Researcher: The target is the RNase III domain of a putative ribonuclease 3 from Frog virus 3, and the binder is a 64-residue minibinder.

Target sequence: AKSVKDKYIPVIVGRRDLWNKVFTPKSVNPDDNYEALEIVGDGVASYFFPSYFLKRFPQLNSPKGVKTVARLKIYYGSKKSFSSIADSLGFWKFIRSGPVPVNPSTRESLLEDTFEAFLGAVCMAVD

Starting design: MSSSASRGSLASEFLDQIADLSFFLQLRDDDDDDDEDIIDEFREVLEDVREVVYAIFYFIREVQ

Predicted complex (target, then binder):
């Protein structure tokens, strides 16, 4: 395909409700926000990152690799890791903002939460 | 089981791209600064994934 987004349109279309929630913090809309998707996304990340590392580094799929996989899961599932990738993907400009000013700690938490919600939405869009 | 396997395969493939980017970005944190051809390769993946993110954003913000 000439555009990467065209490949993923089936994942996007038909689930506007999910994607709309992903970028909506509780502070913006307490009745319709990313919190439930965030719970799903936490589970997705907990499964997907170890699975990714076992595929990328097949030698880790043995007793000798168990401690390494566990450490990678913790490292890549951290707040810093989630917020960094979310920021690189441009999430900040899409996250709906409320009237309250944002400091660096709050910015990091919003990015982390939105990233988890995003992962949740990706998985639920195929269901 | 349902016939959603092809959509699940797309989601899994997309998540692989996100995991690649996450892995690369944490390697950059481990080094002083990035300045290699490897960064250019992942820049293209980053731009591709961001294109999907932007498509999602405009899809949900469009008033229909």
């Amino acid at each position: 395909a000439k555009s990467v987004k065209d490949k993923y349109i089936p994942v996007i279309v038909g689930r506007r409700d999910l994607w709309n929630k992903v970028f909506t913090p509780k502070s913006v809309n307490p009745d319709d926000n990313y919190e439930a998707l965030e719970i799903v996304g936490d589970g997705v990340a907990s499964y997907f990152f170890p699975s990714y590392f076992l595929k990328r580094f097949p030698q880790l799929n043995s007793p000798k690799g168990v401690k390494t996989v566990a450490r990678l899961k913790i490292y890549y599932g951290s707040k810093k890791s989630f917020s960094s990738i979310a920021d690189s993907l441009g999430f900040w400009k899409f996250i709906r903002s409320g009237p309250v000013p944002v400091n660096p700690s709050t910015r990091e938490s919003l990015l982390e939460d939105t990233f988890e919600a995003f992962l949740g939405a990706v998985c639920m869009a195929v269901d | 089981m349902s016939s959603s396997a092809s959509r699940g395969s797309l989601a899994s493939e997309f998540l692989d791209q996100i995991a690649d980017l996450s892995f690369f970005l944490q390697l950059r944190d481990d080094d002083d600064d990035d300045d290699e051809d490897i960064i250019d390769e992942f820049r293209e993946v980053l731009e591709d994934v961001r294109e999907v993110v932007y498509a999602i954003f405009y899809f949900i913000r469009e008033v229909q």

What is the site like?

Modeller: It is mostly helical and rich in aromatic and aliphatic side chains, with several lysines and arginines. Two binder helices lie against it. All structures and binding effects here are computed, with nothing measured in an assay. Each candidate is compared with the reference, the best design so far.

Researcher: In the binder's first helix, Phe23 rests against target Phe53, Arg56, Phe57 and Tyr76. What does Phe23→Gln do?

Modeller: Predicted binding is greatly reduced, and the candidate has no reliable pose. A polar amide is probably a poor replacement for a ring in that aromatic cluster.

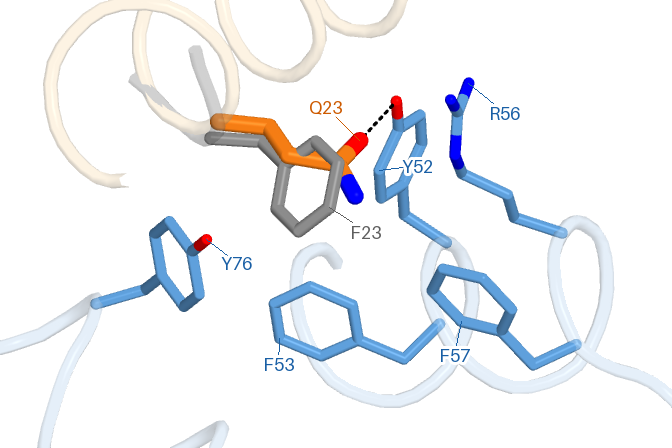
Phe23→Gln near target Phe53, Arg56, Phe57 and Tyr76, with the old side chain gray, the new one orange and target residues blue. Throughout, dashed lines are the polar contacts of just the one model drawn; a bond that most other predictions lack is treated as absent in the text.

Researcher: Binder Asp16 touches target Phe48 and forms a salt bridge with Lys55. What about Asp16→Phe?

Modeller: That improves predicted binding, making this candidate the reference. The ring lies against target Phe48, Tyr52 and Lys55. Covering their nonpolar surfaces seems worth more than the salt bridge.

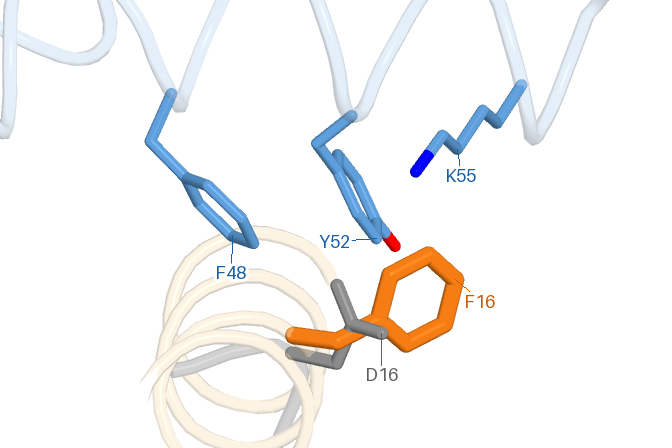
Asp16→Phe beside target Phe48, Tyr52 and Lys55.

Researcher: Now Leu25→Arg, where the binder's leucine contacts target Ser84 and Ile85.

Modeller: Predicted binding is essentially unchanged, so the reference stays. Arginine meets the same two residues, its hydrocarbon stem perhaps standing in for leucine.

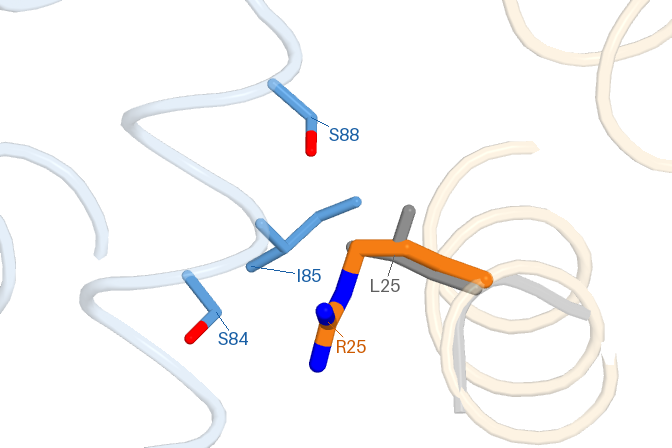
Leu25→Arg with target Ser84, Ile85 and Ser88.

Researcher: On the binder's second helix, Phe57 sits among target Phe23, Phe91 and Phe94. How does Phe57→Leu fare?

Modeller: It reduces predicted binding. Leucine keeps target Phe23 and Phe94 but loses Phe91, suggesting that it is too small to span the pocket.

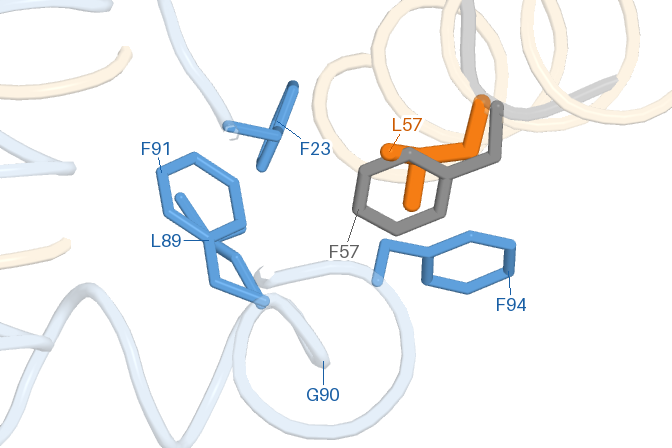
Phe57→Leu among target Phe23, Phe91 and Phe94.

Researcher: And Phe59→Val? The binder's ring touches target Ile12, Val13 and Arg16, and the residue also makes a backbone hydrogen bond with Arg16.

Modeller: Predicted binding is improved, and Val59 joins Phe16 in the reference. Valine touches just target Ile12 and Arg16, without the hydrogen bond. Fewer contacts don't explain a gain, though a compact side chain may sit more comfortably here.

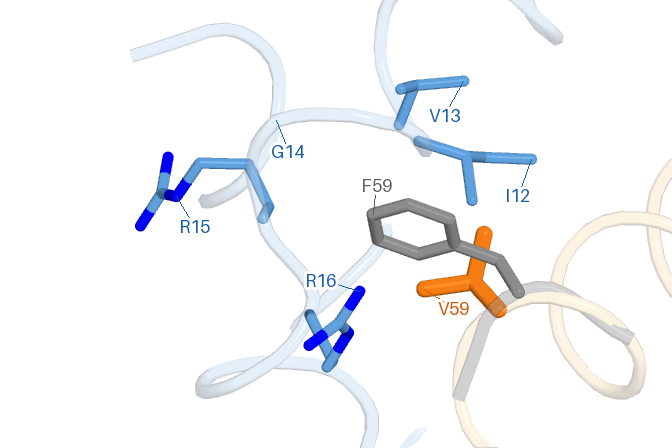
Phe59→Val next to target Ile12, Val13 and Arg16.

Researcher: Binder Glu51 leans on target Lys5. What happens with Glu51→Gln?

Modeller: The substitution leaves predicted binding about the same and isn't kept. Glutamine, similar in shape, still leans on that lysine, so the negative charge appears dispensable.

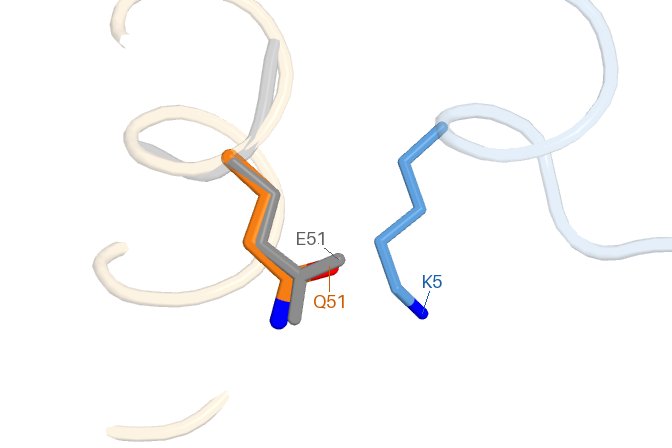
Glu51→Gln beside target Lys5.

Researcher: Take Arg61→Asp. In the reference, this binder arginine has no consistent contact with the target.

Modeller: Predicted binding is reduced. Aspartate only grazes target Phe94, while binder Phe14 and Gln17 lose target Val4, and binder Ala55 loses target Ile9. The local contacts offer no clear cause.

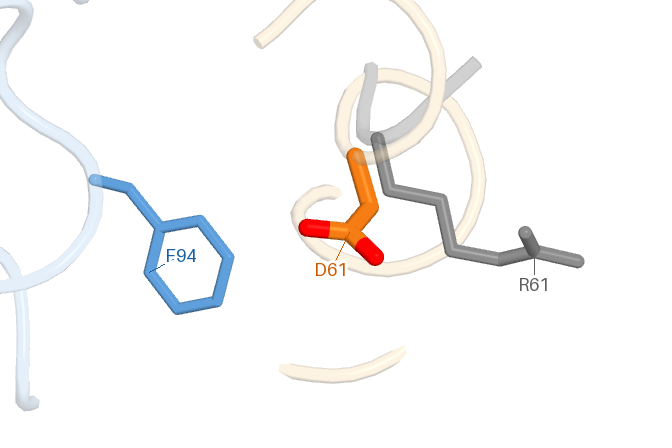
Arg61→Asp near target Phe94.

Researcher: Binder Leu10 lies against target Lys7 and Tyr8. What comes of Leu10→Lys?

Modeller: The result is reduced predicted binding. Lysine has a backbone hydrogen bond with target Tyr8, but leucine's packing is gone. Losing that nonpolar cover, and placing a positive charge near target Lys7, could both contribute.

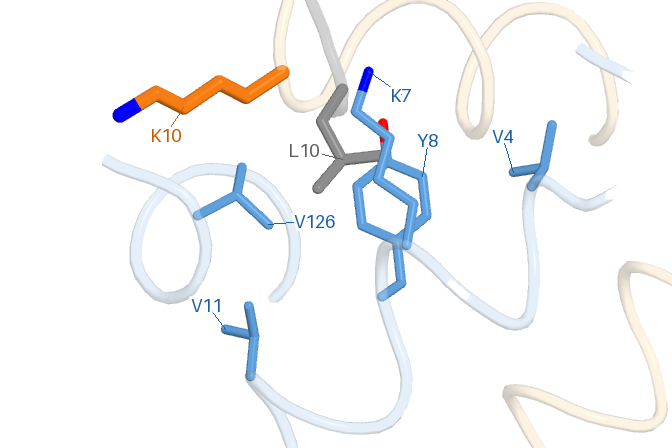
Leu10→Lys with target Val4, Lys7, Tyr8 and Val11.

Researcher: What about Phe57→Leu in the reference that carries Val59? Here the binder's ring contacts target Phe23, Gly90, Phe91 and Phe94.

Modeller: Predicted binding is sharply reduced. Leucine reaches only target Phe23 and Phe94, losing Gly90 and Phe91. Both backgrounds suggest that hydrophobicity alone is insufficient and the ring's breadth matters.

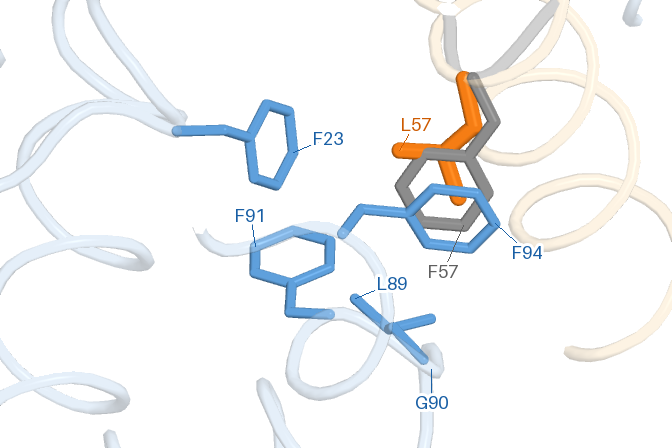
Phe57→Leu in the Val59 background, with target Phe23, Gly90, Phe91 and Phe94.

Researcher: This candidate combines Asp20→Glu and Leu25→Arg. Binder Asp20 touches and hydrogen-bonds to target Tyr52, and forms a salt bridge with Arg56. Binder Leu25 contacts target Ser84, Ile85 and Ser88.

Modeller: Together they improve predicted binding, and both enter the reference. Glu20 touches target Tyr52 without either polar bond, while Arg25 touches Ser84 and Ile85. Elsewhere, binder Arg7, Leu15 and Val52 gain target Val11, Leu119 and Ile12 respectively, although contacts with target Val4 and Lys7 are lost. A subtle reseating may favor hydrophobic packing. Leu25→Arg alone was neutral in an earlier reference, but Asp20→Glu never appears alone, so neither can take sole credit.

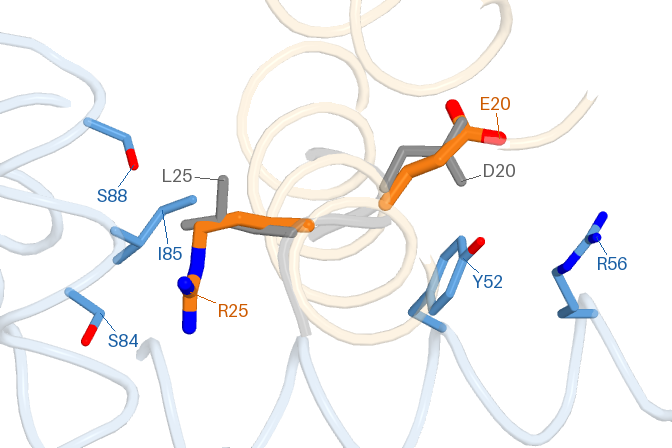
Asp20→Glu and Leu25→Arg with target Tyr52, Arg56, Ser84, Ile85 and Ser88.

Researcher: Binder Phe16 now covers target Phe48, Ser51, Tyr52 and Lys55. What does Phe16→Ser give?

Modeller: A large reduction in predicted binding. Serine merely brushes target Phe48 and Tyr52. Like the comparison with aspartate, this suggests that the patch suits a broad nonpolar side chain better than a small polar one.

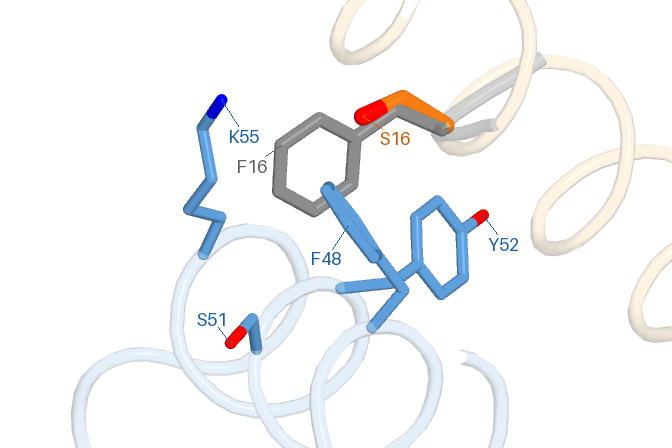
Phe16→Ser with target Phe48, Ser51, Tyr52 and Lys55.

Researcher: How about Gln26→Phe? The binder's glutamine touches target Tyr75 and Tyr76, and hydrogen-bonds to Tyr75.

Modeller: Predicted binding is reduced. The ring touches both tyrosines plus target Ser81 and Ser84, but cannot make the hydrogen bond. Binder Phe23 also trades target Phe53 for Tyr76. The extra surface apparently doesn't compensate for the lost bond and altered fit.

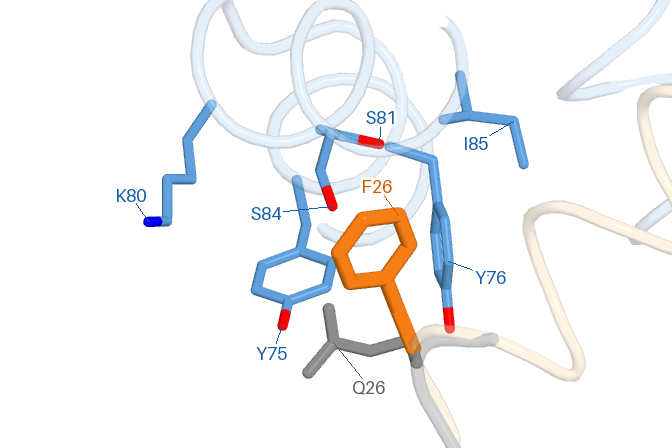
Gln26→Phe near target Tyr75, Tyr76, Ser81 and Ser84.

Researcher: Binder Phe14 nestles among target Tyr8, Ile12, Phe118 and Val122. What follows from Phe14→Asp?

Modeller: Predicted binding is severely reduced, with no dependable placement of the binder. Aspartate would leave much of that hydrophobic pocket empty and put a charge in it, which likely explains the loss.

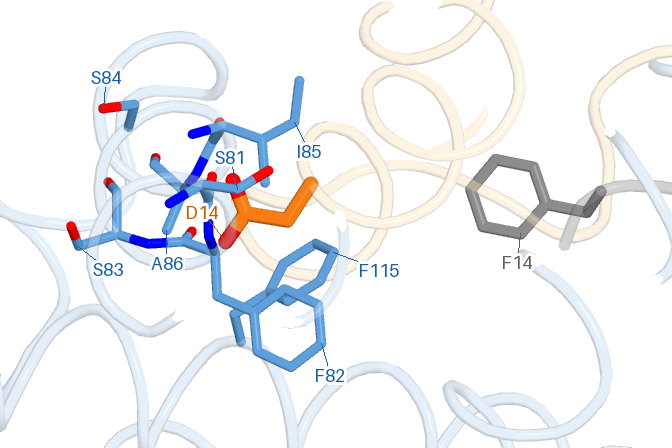
Phe14→Asp, with the candidate overlaid on the reference pose and target Ser81, Phe82, Ile85 and Phe115 drawn.

Researcher: Binder Arg50 hydrogen-bonds to the backbone of target Ser88. What is the effect of Arg50→Lys?

Modeller: There is no appreciable change in predicted binding, and the reference stands. Lysine only skims target Ser88 and Leu89, so the hydrogen bond seems to contribute little.

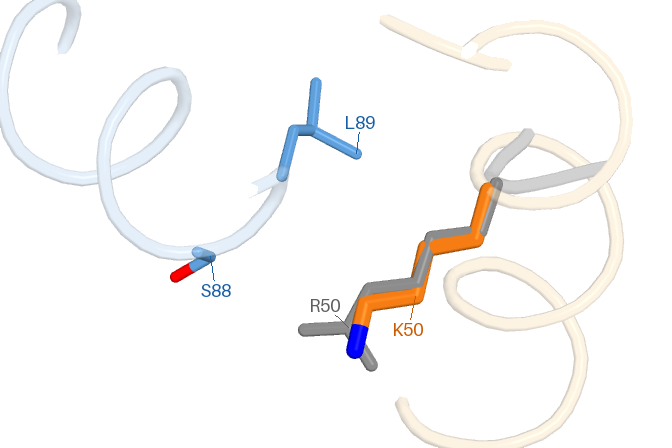
Arg50→Lys beside target Ser88 and Leu89.

Researcher: And Asp40→Arg, at a binder position with no lasting target contact?

Modeller: Predicted binding holds level, so Asp40 stays. Arginine finds no stable partner on the target either, which is probably why the charge reversal is tolerated.

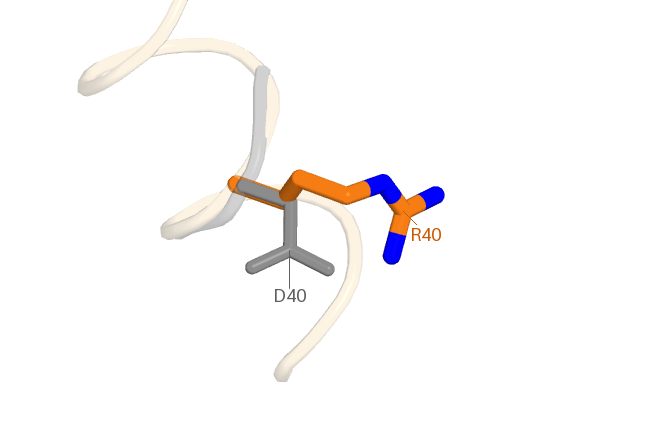
Asp40→Arg, with no target residue close enough to be drawn.

Researcher: Binder Ile60 rests on target Trp19 and Phe23. How does Ile60→Ala compare?

Modeller: It has reduced predicted binding. Alanine still touches both rings, but a lone methyl group presumably covers much less of them.

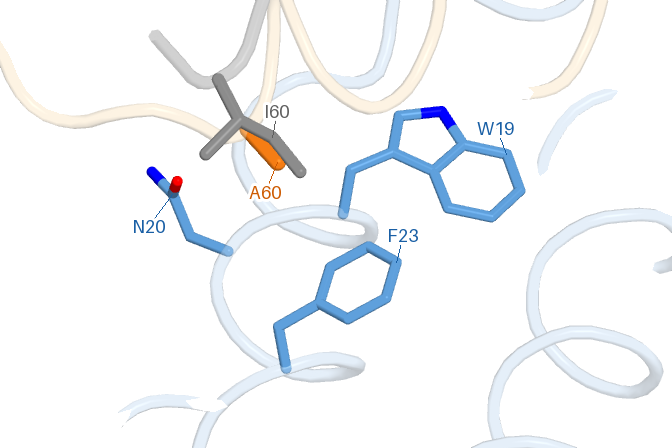
Ile60→Ala with target Trp19, Asn20 and Phe23.

Researcher: Binder Ser22 sits against target Phe49 and Ile85. What about Ser22→Lys?

Modeller: Predicted binding is strongly reduced. Lysine touches target Phe49, Tyr76 and Phe82, and hydrogen-bonds to Ser81 and the Tyr76 backbone. Meanwhile, binder Leu15 loses target Leu119, and binder Phe23 loses target Phe53. Despite its new bonds, a long charged side chain probably crowds this spot and is costly to bury.

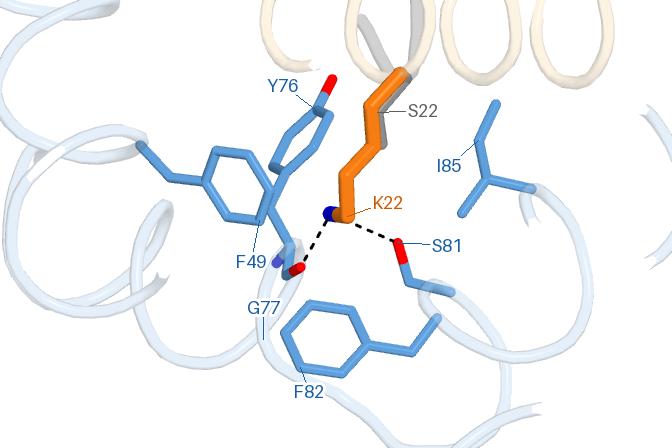
Ser22→Lys among target Phe49, Tyr76, Ser81, Phe82 and Ile85.

Researcher: Which design comes out best overall?

Modeller: The one carrying Asp16→Phe, Asp20→Glu, Leu25→Arg and Phe59→Val. Its predicted binding is greatly improved over the start, and its interface is modelled with confidence.

Final design: MSSSASRGSLASEFLFQIAELSFFRQLRDDDDDDDEDIIDEFREVLEDVREVVYAIFYVIREVQ

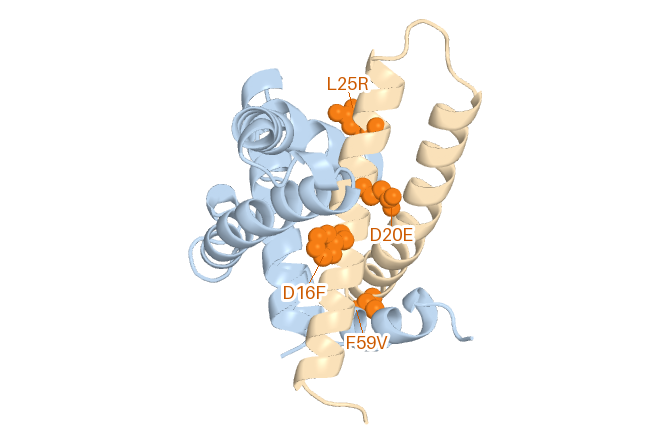
The final complex, with the target pale blue, the binder pale orange and side chains that differ from the start as orange spheres.

Researcher: So what does this target want from a binder?

Modeller: The predictions favor aromatic rings at binder positions 14, 16, 23 and 57. Position 14 fills the pocket by target Tyr8 and Phe118, position 16 covers Phe48 and Tyr52, position 23 meets Phe53 and Phe57, and position 57 spans Phe23, Phe91 and Phe94. Aliphatic support comes from binder Leu10 and Ile60, while valine is preferred to phenylalanine at 59.

They also favor a small binder residue at 22, a hydrogen-bonding glutamine at 26, arginine over aspartate at 61, and Glu20 together with Arg25. Positions 40, 50 and 51 tolerate the substitutions tried. The changes predicted to be costly, and so worth avoiding, include shrinking the four rings or making them polar, putting lysine at 10 or 22, and adding contacts at the expense of existing packing.